# Antibody Fv designs against a STAS domain-containing protein

An arginine on a β-strand, with other arginines close by, marks this site on a STAS domain-containing protein from Pseudomonadota. All structures and outcomes here are computed, and none has been checked by experiment.

Target: MSQDAPRSWRPTTQLTFETAGEMRDAARRAVAEGARRIDLSEVPQADSAGLALLLDVCREAKRQKQSIDIVGLPDGLTSLADLYGVSDLLPLADSASA

Starting Fv: VH: QVQLQESGAEVMKPGASVKISCKATGYNFARSYLEWVKQRPGHGLEWIGEISTRYGVAYYNEKFKGKATFTADTSSNTAYMQLSSLTSEDSAVYYCARSAADVFYWGQGTTLTVSS VL: DIELTQSPATLSVTPGDSVSLSCRASQSVVGELHWYQQKSHESPRLLIKYATQSLSGIPSRFSGSGSGTDFTLSINSVETEDFGMYFCQQSYYAPLTFGGGTKLEIK

Predicted complex (target, then binder):
Amino acid sequence: MSQDAPRSWRPTTQLTFETAGEMRDAARRAVAEGARRIDLSEVPQADSAGLALLLDVCREAKRQKQSIDIVGLPDGLTSLADLYGVSDLLPLADSASA
Amino acid sequence: QVQLQESGAEVMKPGASVKISCKATGYNFARSYLEWVKQRPGHGLEWIGEISTRYGVAYYNEKFKGKATFTADTSSNTAYMQLSSLTSEDSAVYYCARSAADVFYWGQGTTLTVSS
Amino acid sequence: DIELTQSPATLSVTPGDSVSLSCRASQSVVGELHWYQQKSHESPRLLIKYATQSLSGIPSRFSGSGSGTDFTLSINSVETEDFGMYFCQQSYYAPLTFGGGTKLEIK
Repeated sequence: MSQDAPRSWRPTTQLTFETAGEMRDAARRAVAEGARRIDLSEVPQADSAGLALLLDVCREAKRQKQSIDIVGLPDGLTSLADLYGVSDLLPLADSASA
Repeated sequence: QVQLQESGAEVMKPGASVKISCKATGYNFARSYLEWVKQRPGHGLEWIGEISTRYGVAYYNEKFKGKATFTADTSSNTAYMQLSSLTSEDSAVYYCARSAADVFYWGQGTTLTVSS
Repeated sequence: DIELTQSPATLSVTPGDSVSLSCRASQSVVGELHWYQQKSHESPRLLIKYATQSLSGIPSRFSGSGSGTDFTLSINSVETEDFGMYFCQQSYYAPLTFGGGTKLEIK
């Protein structure tokens, strides 16, 4: 039932090379079911595979004509996004401008 | 800084339609959802629905399907809600709100009075 | 729909008292519970987001706690400007829903 799905995807496990495939599938299902947010506040650690996952999920939301927010981005991912020049592709909820 | 300016109070007859506007300044209008909420004395706050202003895709609370219609114009940074087939039950204050991760930042409200 | 039950409906206090306002959800909303203040003839103002998160520009006497189904807004040492209506809102499931409100009034 699409009405039963949460409006946020809130993983509590790591977003790393070891988990990225399974987490990508979960995140894409959440977007397909109408999620408005990716909540990373309980993610214990993340690496570049986690960043790639977030970018993939944001691309899927755009394909489905959905606006999505990211909250609770780990500091490590903030640094990686800056390093790779992709910070503008992450829709962080604390940003007031695009 | 962020400001939502709604159109002025309206007095309407039963059976008519009304269009309430919500003009946004001070943020990226196309980045976020725009929410609509109804408030009647003694009935609290009721979420009518939301519109993705970038894509023009509206989502309605089932209670308001057929009553409310949302549109958005990104060239003027203005969202609209049309209420159709007005009855006295539609008399209320209507708020638009900017949504940031489903947290609301409210306009000043538009009072609608429906009377014969 | 998620029902949010706020209690008490009315809370009469003297300035300087510390108070707690309750919001109970009909099923878990995890931490997606937000608190608004609405004074007479004004639009709602955000006080606390995601159950516990403070906001710049909101007095530190306001704090939030809880998760799952039981949430509390605390006001330490109520000031005269704090009297008005307080609403909780959940954002975990559509439709987004609000509590019925708690009126904070002078005793």

Numbering is sequential along each chain. Antibody residues are labelled heavy or light, and unlabelled residues belong to the target. The strand arginine, R37, initially pairs with heavy D102 and light E32, while heavy E50 pairs with R7 and R36. Each candidate is compared with the reference, the best design so far.

1. Heavy Y55N replaces a ring lying against K65 and Q66, and heavy A101Y an alanine that touches R37 and bonds through its backbone to D69. Predicted affinity falls. Heavy N55 hydrogen-bonds to S67 and heavy Y101 reaches V71, G72 and S95, but the pose shifts. Heavy R31 loses its salt bridge to D69, which may outweigh the gains.

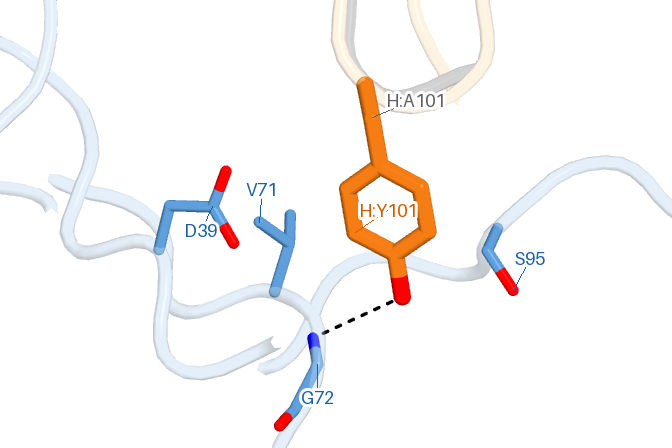
Heavy A101Y near V71, G72 and S95, with the old binder laid onto the new pose (old side chain gray, new orange, target blue). Dashes in these pictures mark polar contacts in a single prediction; the text goes by what most predictions agree on, which may be fewer bonds.

2. Heavy E50T removes the salt bridges to R7 and R36, while light Y92K replaces a residue that rests on P6 and shares a backbone bond with R7. This is a far poorer predicted binder, with no reliable placement on the target. Losing an acid and adding a base beside arginines is a plausible cause.

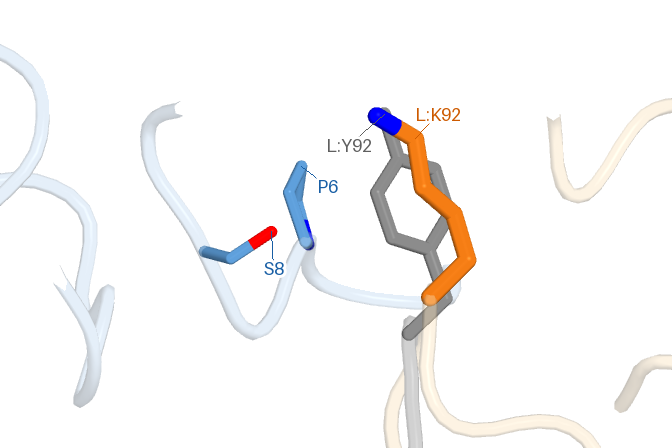
Light Y92K with P6 and S8.

3. Heavy Y33S removes a ring bonded to R36 and S67, and heavy S52G a serine grazing S67. Light S91W alters a residue whose backbone bonds to R37, and light Y93H one covering D4, A5 and P6. Predicted affinity falls sharply, and the model finds no dependable arrangement. Lost aromatic contact or crowding at light 91 could be responsible.

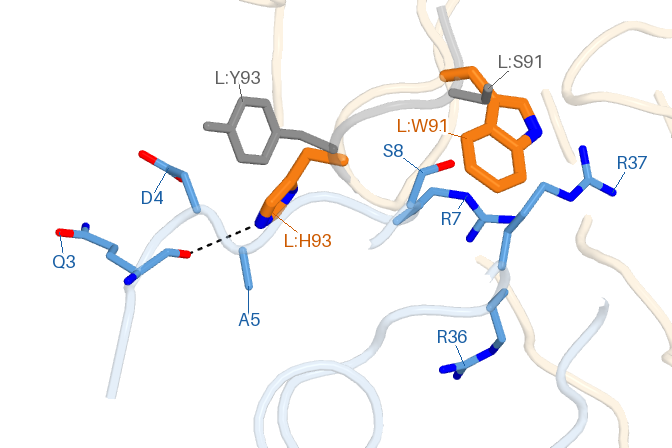
Light Y93H and S91W with D4, A5, R7 and R37.

4. Light E32D shortens an acid that bonds to S8 and R37 but lies near the like-charged D39. Light Y93R replaces the ring over D4, A5 and P6. Predicted affinity rises, and this candidate becomes the reference. Light D32 bridges R10 and R37, apparently escaping D39. Light R93 keeps the ring's contacts and adds backbone bonds to Q3 and D4, so either change may help.

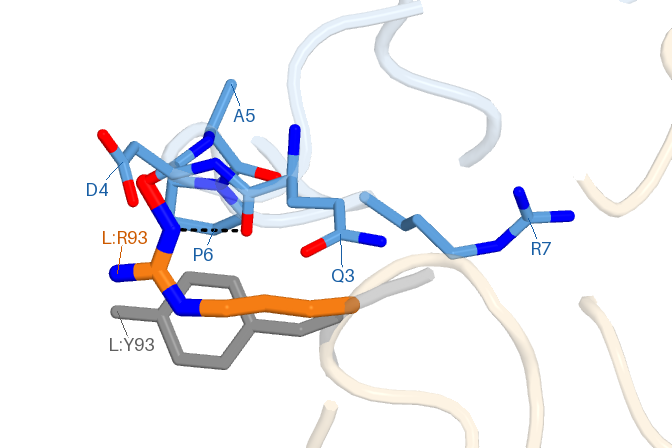
Light Y93R with Q3, D4, A5 and P6.

5. Heavy A101L enlarges the alanine against R37 and D69, and light A94D puts an acid where there is only faint contact with M1, Q3 and R7. The pair is predicted to be neutral, so the reference stands. Light D94 forms salt bridges with R7 and R36, and heavy L101 meets R37 and S95. Losses may offset this, since the pose shifts, the backbone bond to D69 disappears and heavy R31 leaves P91.

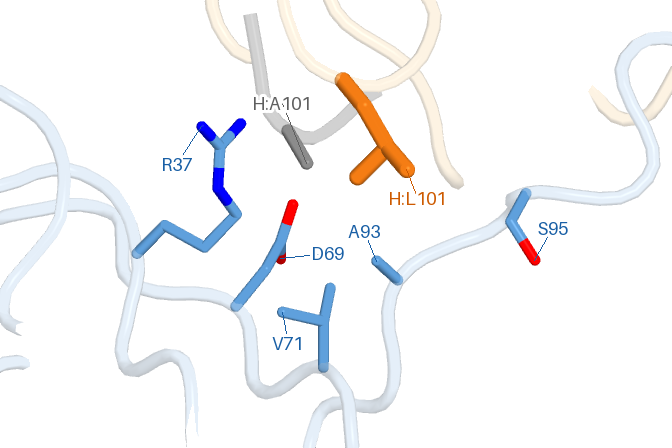
Heavy A101L with R37, D69 and S95.

6. Heavy Y55N again removes the ring from K65 and Q66, now with light D32K reversing the charge that pairs with R10 and R37. Predicted affinity is much lower. In a shifted pose, heavy N55 bonds to S67 and light K32 only to S8. A lysine probably suits this basic patch poorly, although the heavy change may share the cost.

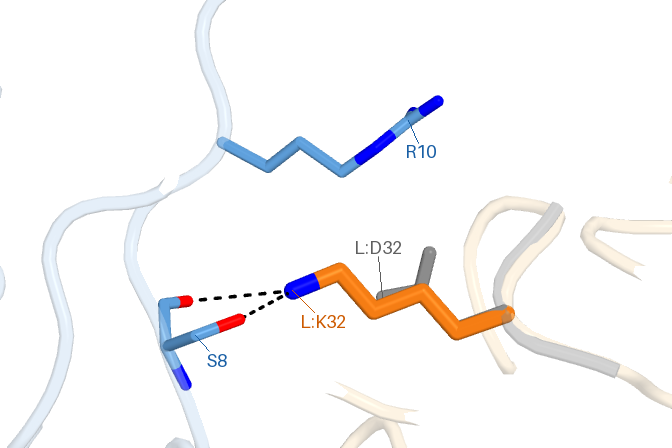
Light D32K with S8 and R10, the old binder laid onto the new pose.

7. Heavy A101L, at the R37 and D69 contact, is combined with heavy D102E, which lengthens the acid bridging R7 and R37. Predicted affinity is essentially unchanged, and neither change is kept. Heavy L101 touches D69, V71 and A93, heavy E102 pairs with R7 and R36, and light D32 releases R37. Contacts seem to be traded rather than added.

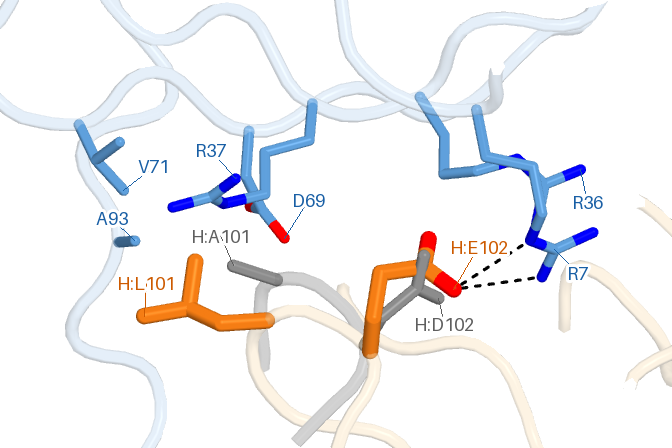
Heavy A101L and D102E with R7, R36, D69 and V71.

8. Heavy A30I alters a residue that just brushes S67, and light A94D revisits the position loosely adjoining M1, Q3 and R7. Together they are predicted to stabilize the complex, and both enter the reference. Light D94 again bridges R7 and R36, while heavy I30 makes no lasting contact. The pose shifts, letting heavy R31 pair with the target's D94. The new charge pairs may explain the gain, but candidate 5 cautions against crediting light D94 alone.

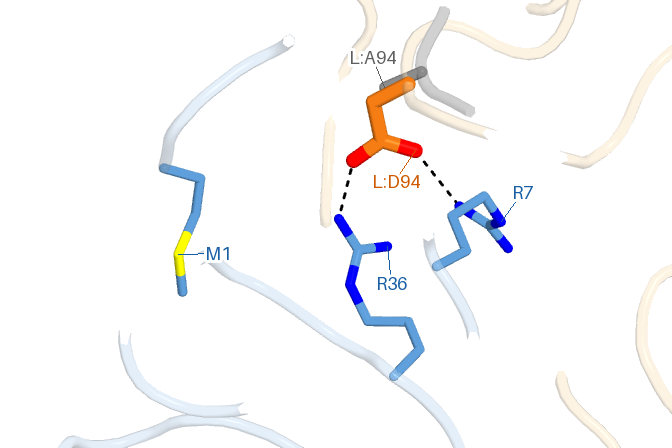
Light A94D with M1, R7 and R36.

9. Heavy A101L replaces an alanine now against R37 and S95, and heavy F104Y adds a hydroxyl to a ring with no persistent target contact. The combination is predicted to be deleterious. Heavy L101 exchanges R37 for V71, and heavy Y104 remains unengaged. Leaving R37 may matter, but the contacts offer little explanation.

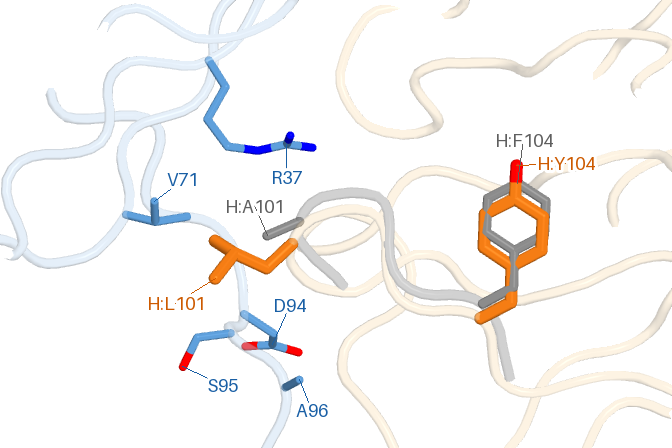
Heavy A101L and F104Y with R37, V71 and S95.

10. The same two changes are joined by heavy Y33W, at the ring contacting R36 and S67, and heavy D102E, at the acid bridging R7 and R37. Predicted affinity is higher, and all four pass into the reference. Heavy W33 spans R36, R37 and S67 and hydrogen-bonds to D69, while heavy L101 lies against R37, D39 and V71. Heavy E102 turns to A96, heavy Y104 engages D94 through A96, and heavy E35 and E50 take up R37. Given candidates 7 and 9, the benefit appears to depend on the combination, with the broad indole a possible organizer.

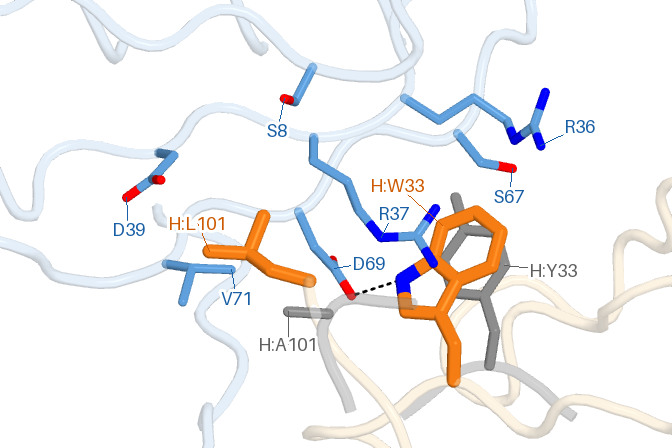
Heavy Y33W and A101L with R36, R37, D39, D69 and V71.

11. Heavy S32A alters a serine marginally touching the target's D94, and light S91R a serine whose backbone now bonds to R7. Predicted affinity drops steeply. Heavy A32 has no stable contact, light R91 sits close to R7, and heavy E35 loses R37. Repulsion between the arginines is a likely contributor.

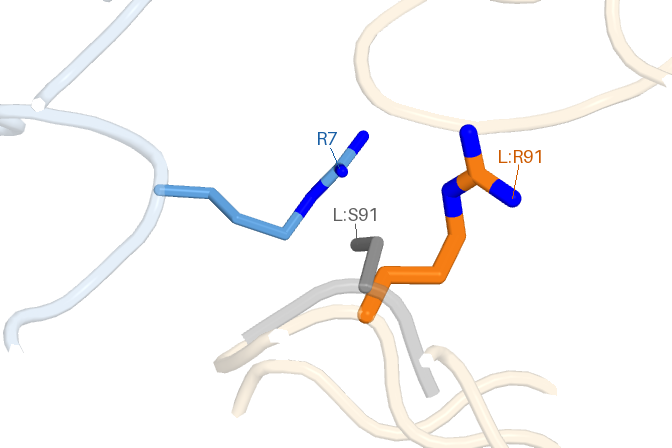
Light S91R with R7.

12. Heavy Y55K replaces a ring that contacts S67 and bonds to the I68 backbone. Light D94N neutralizes the acid paired with R7 and R36. The candidate is a comparable predicted binder, leaving the reference in place. Heavy K55 still touches S67, light N94 hydrogen-bonds to R7, and heavy Y59 gains bonds to R36 and Q66. These polar contacts may compensate for the lost salt bridges.

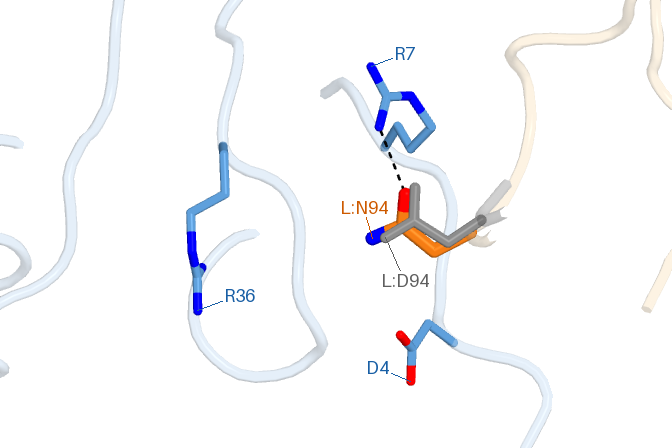
Light D94N with D4, R7 and R36.

13. Light S91R is paired with light L96F, changing both the serine bonded to R7 and the leucine resting against it. The changes are predicted to destabilize the complex strongly. Light F96 keeps its contact, but light R91 again crowds R7 with like charge, and heavy W33 and E35 lose R37. The parallel with candidate 11 points toward the added arginine.

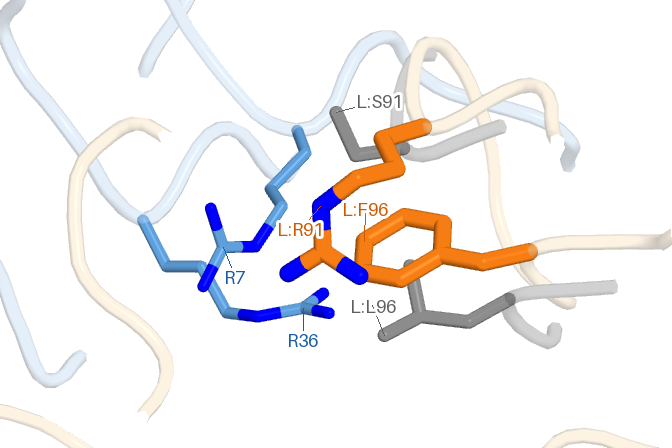
Light L96F and S91R with R7 and R36.

14. Heavy W33Y and Y104F alter the rings engaging R36, R37, S67 and D69, and D94 through A96, respectively. Light D32E lengthens an acid now only skimming S8, and light D94A removes the partner of R7 and R36. All four restore starting residues, and predicted affinity is far lower. Light E32 regains R37, but the pose shifts, heavy Y33 covers less, heavy F104 disengages, and heavy E35 and E50 lose R37. The arginine network probably relies on several of these residues together.

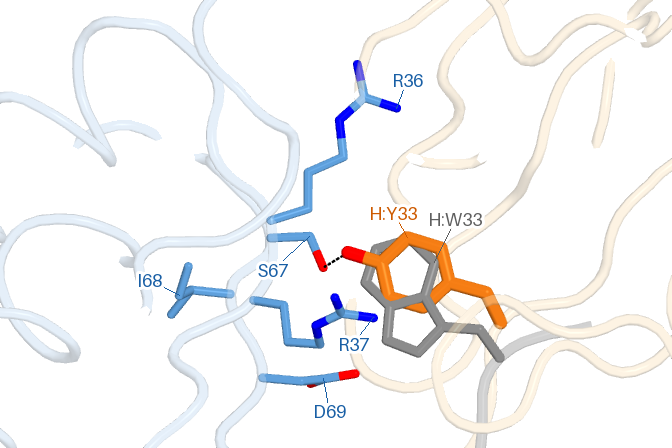
Heavy W33Y with R36, R37, S67 and D69.

15. Heavy E50Y replaces the acid bridging R7, R36 and R37, and light Y50F removes the hydroxyl from a ring against R10. The result is a much poorer predicted binder. Light F50 retains its contact, whereas heavy Y50 reaches only R36 and heavy E35 loses R37. As in candidate 2, the missing glutamate is the likelier cause, though it is never changed alone.

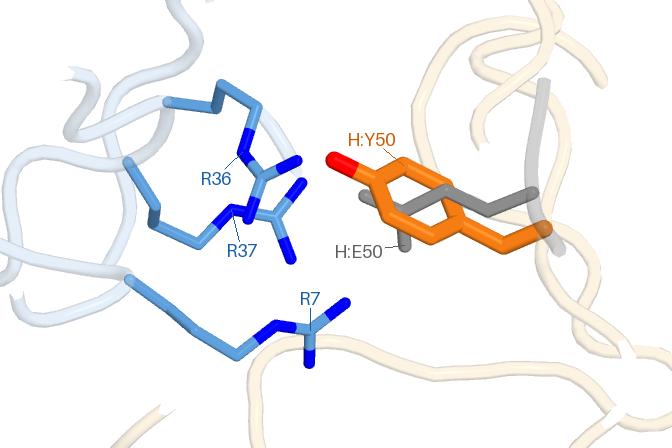
Heavy E50Y with R7, R36 and R37.

Candidate 10 is the best overall, with a confidently modelled interface and far higher predicted affinity than the start. It carries heavy A30I, Y33W, A101L, D102E and F104Y, and light E32D, Y93R and A94D.

Final Fv: VH: QVQLQESGAEVMKPGASVKISCKATGYNFIRSWLEWVKQRPGHGLEWIGEISTRYGVAYYNEKFKGKATFTADTSSNTAYMQLSSLTSEDSAVYYCARSALEVYYWGQGTTLTVSS VL: DIELTQSPATLSVTPGDSVSLSCRASQSVVGDLHWYQQKSHESPRLLIKYATQSLSGIPSRFSGSGSGTDFTLSINSVETEDFGMYFCQQSYRDPLTFGGGTKLEIK

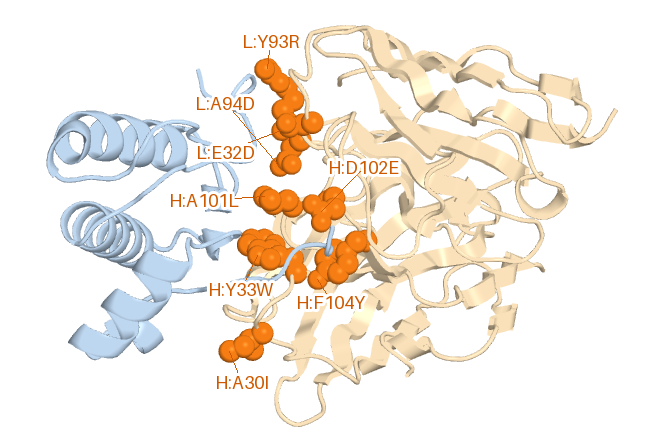
The final complex, target pale blue and binder pale orange, with side chains that differ from the start as orange spheres.

The predictions favor a binder that meets R7, R36 and R37 with acids at heavy 50 and heavy 35, and with an acid or possibly an amide at light 94. They also favor a broad aromatic at heavy 33 across R36 and R37. In that setting, leucine at heavy 101 suits V71, and tyrosine at heavy 104 can bond to the target's C-terminal backbone. Light Y92 and R93 hold the N-terminal segment through side-chain contact and bonds to its backbone, while heavy R31 and R54 answer the target's D94 and D69. The predictions disfavor removing the acid at heavy 50, placing a bulky residue at light 91, and bringing positive charge toward the arginines from light 32, 91 or 92. Because every candidate combines changes, these preferences are best supported as a set.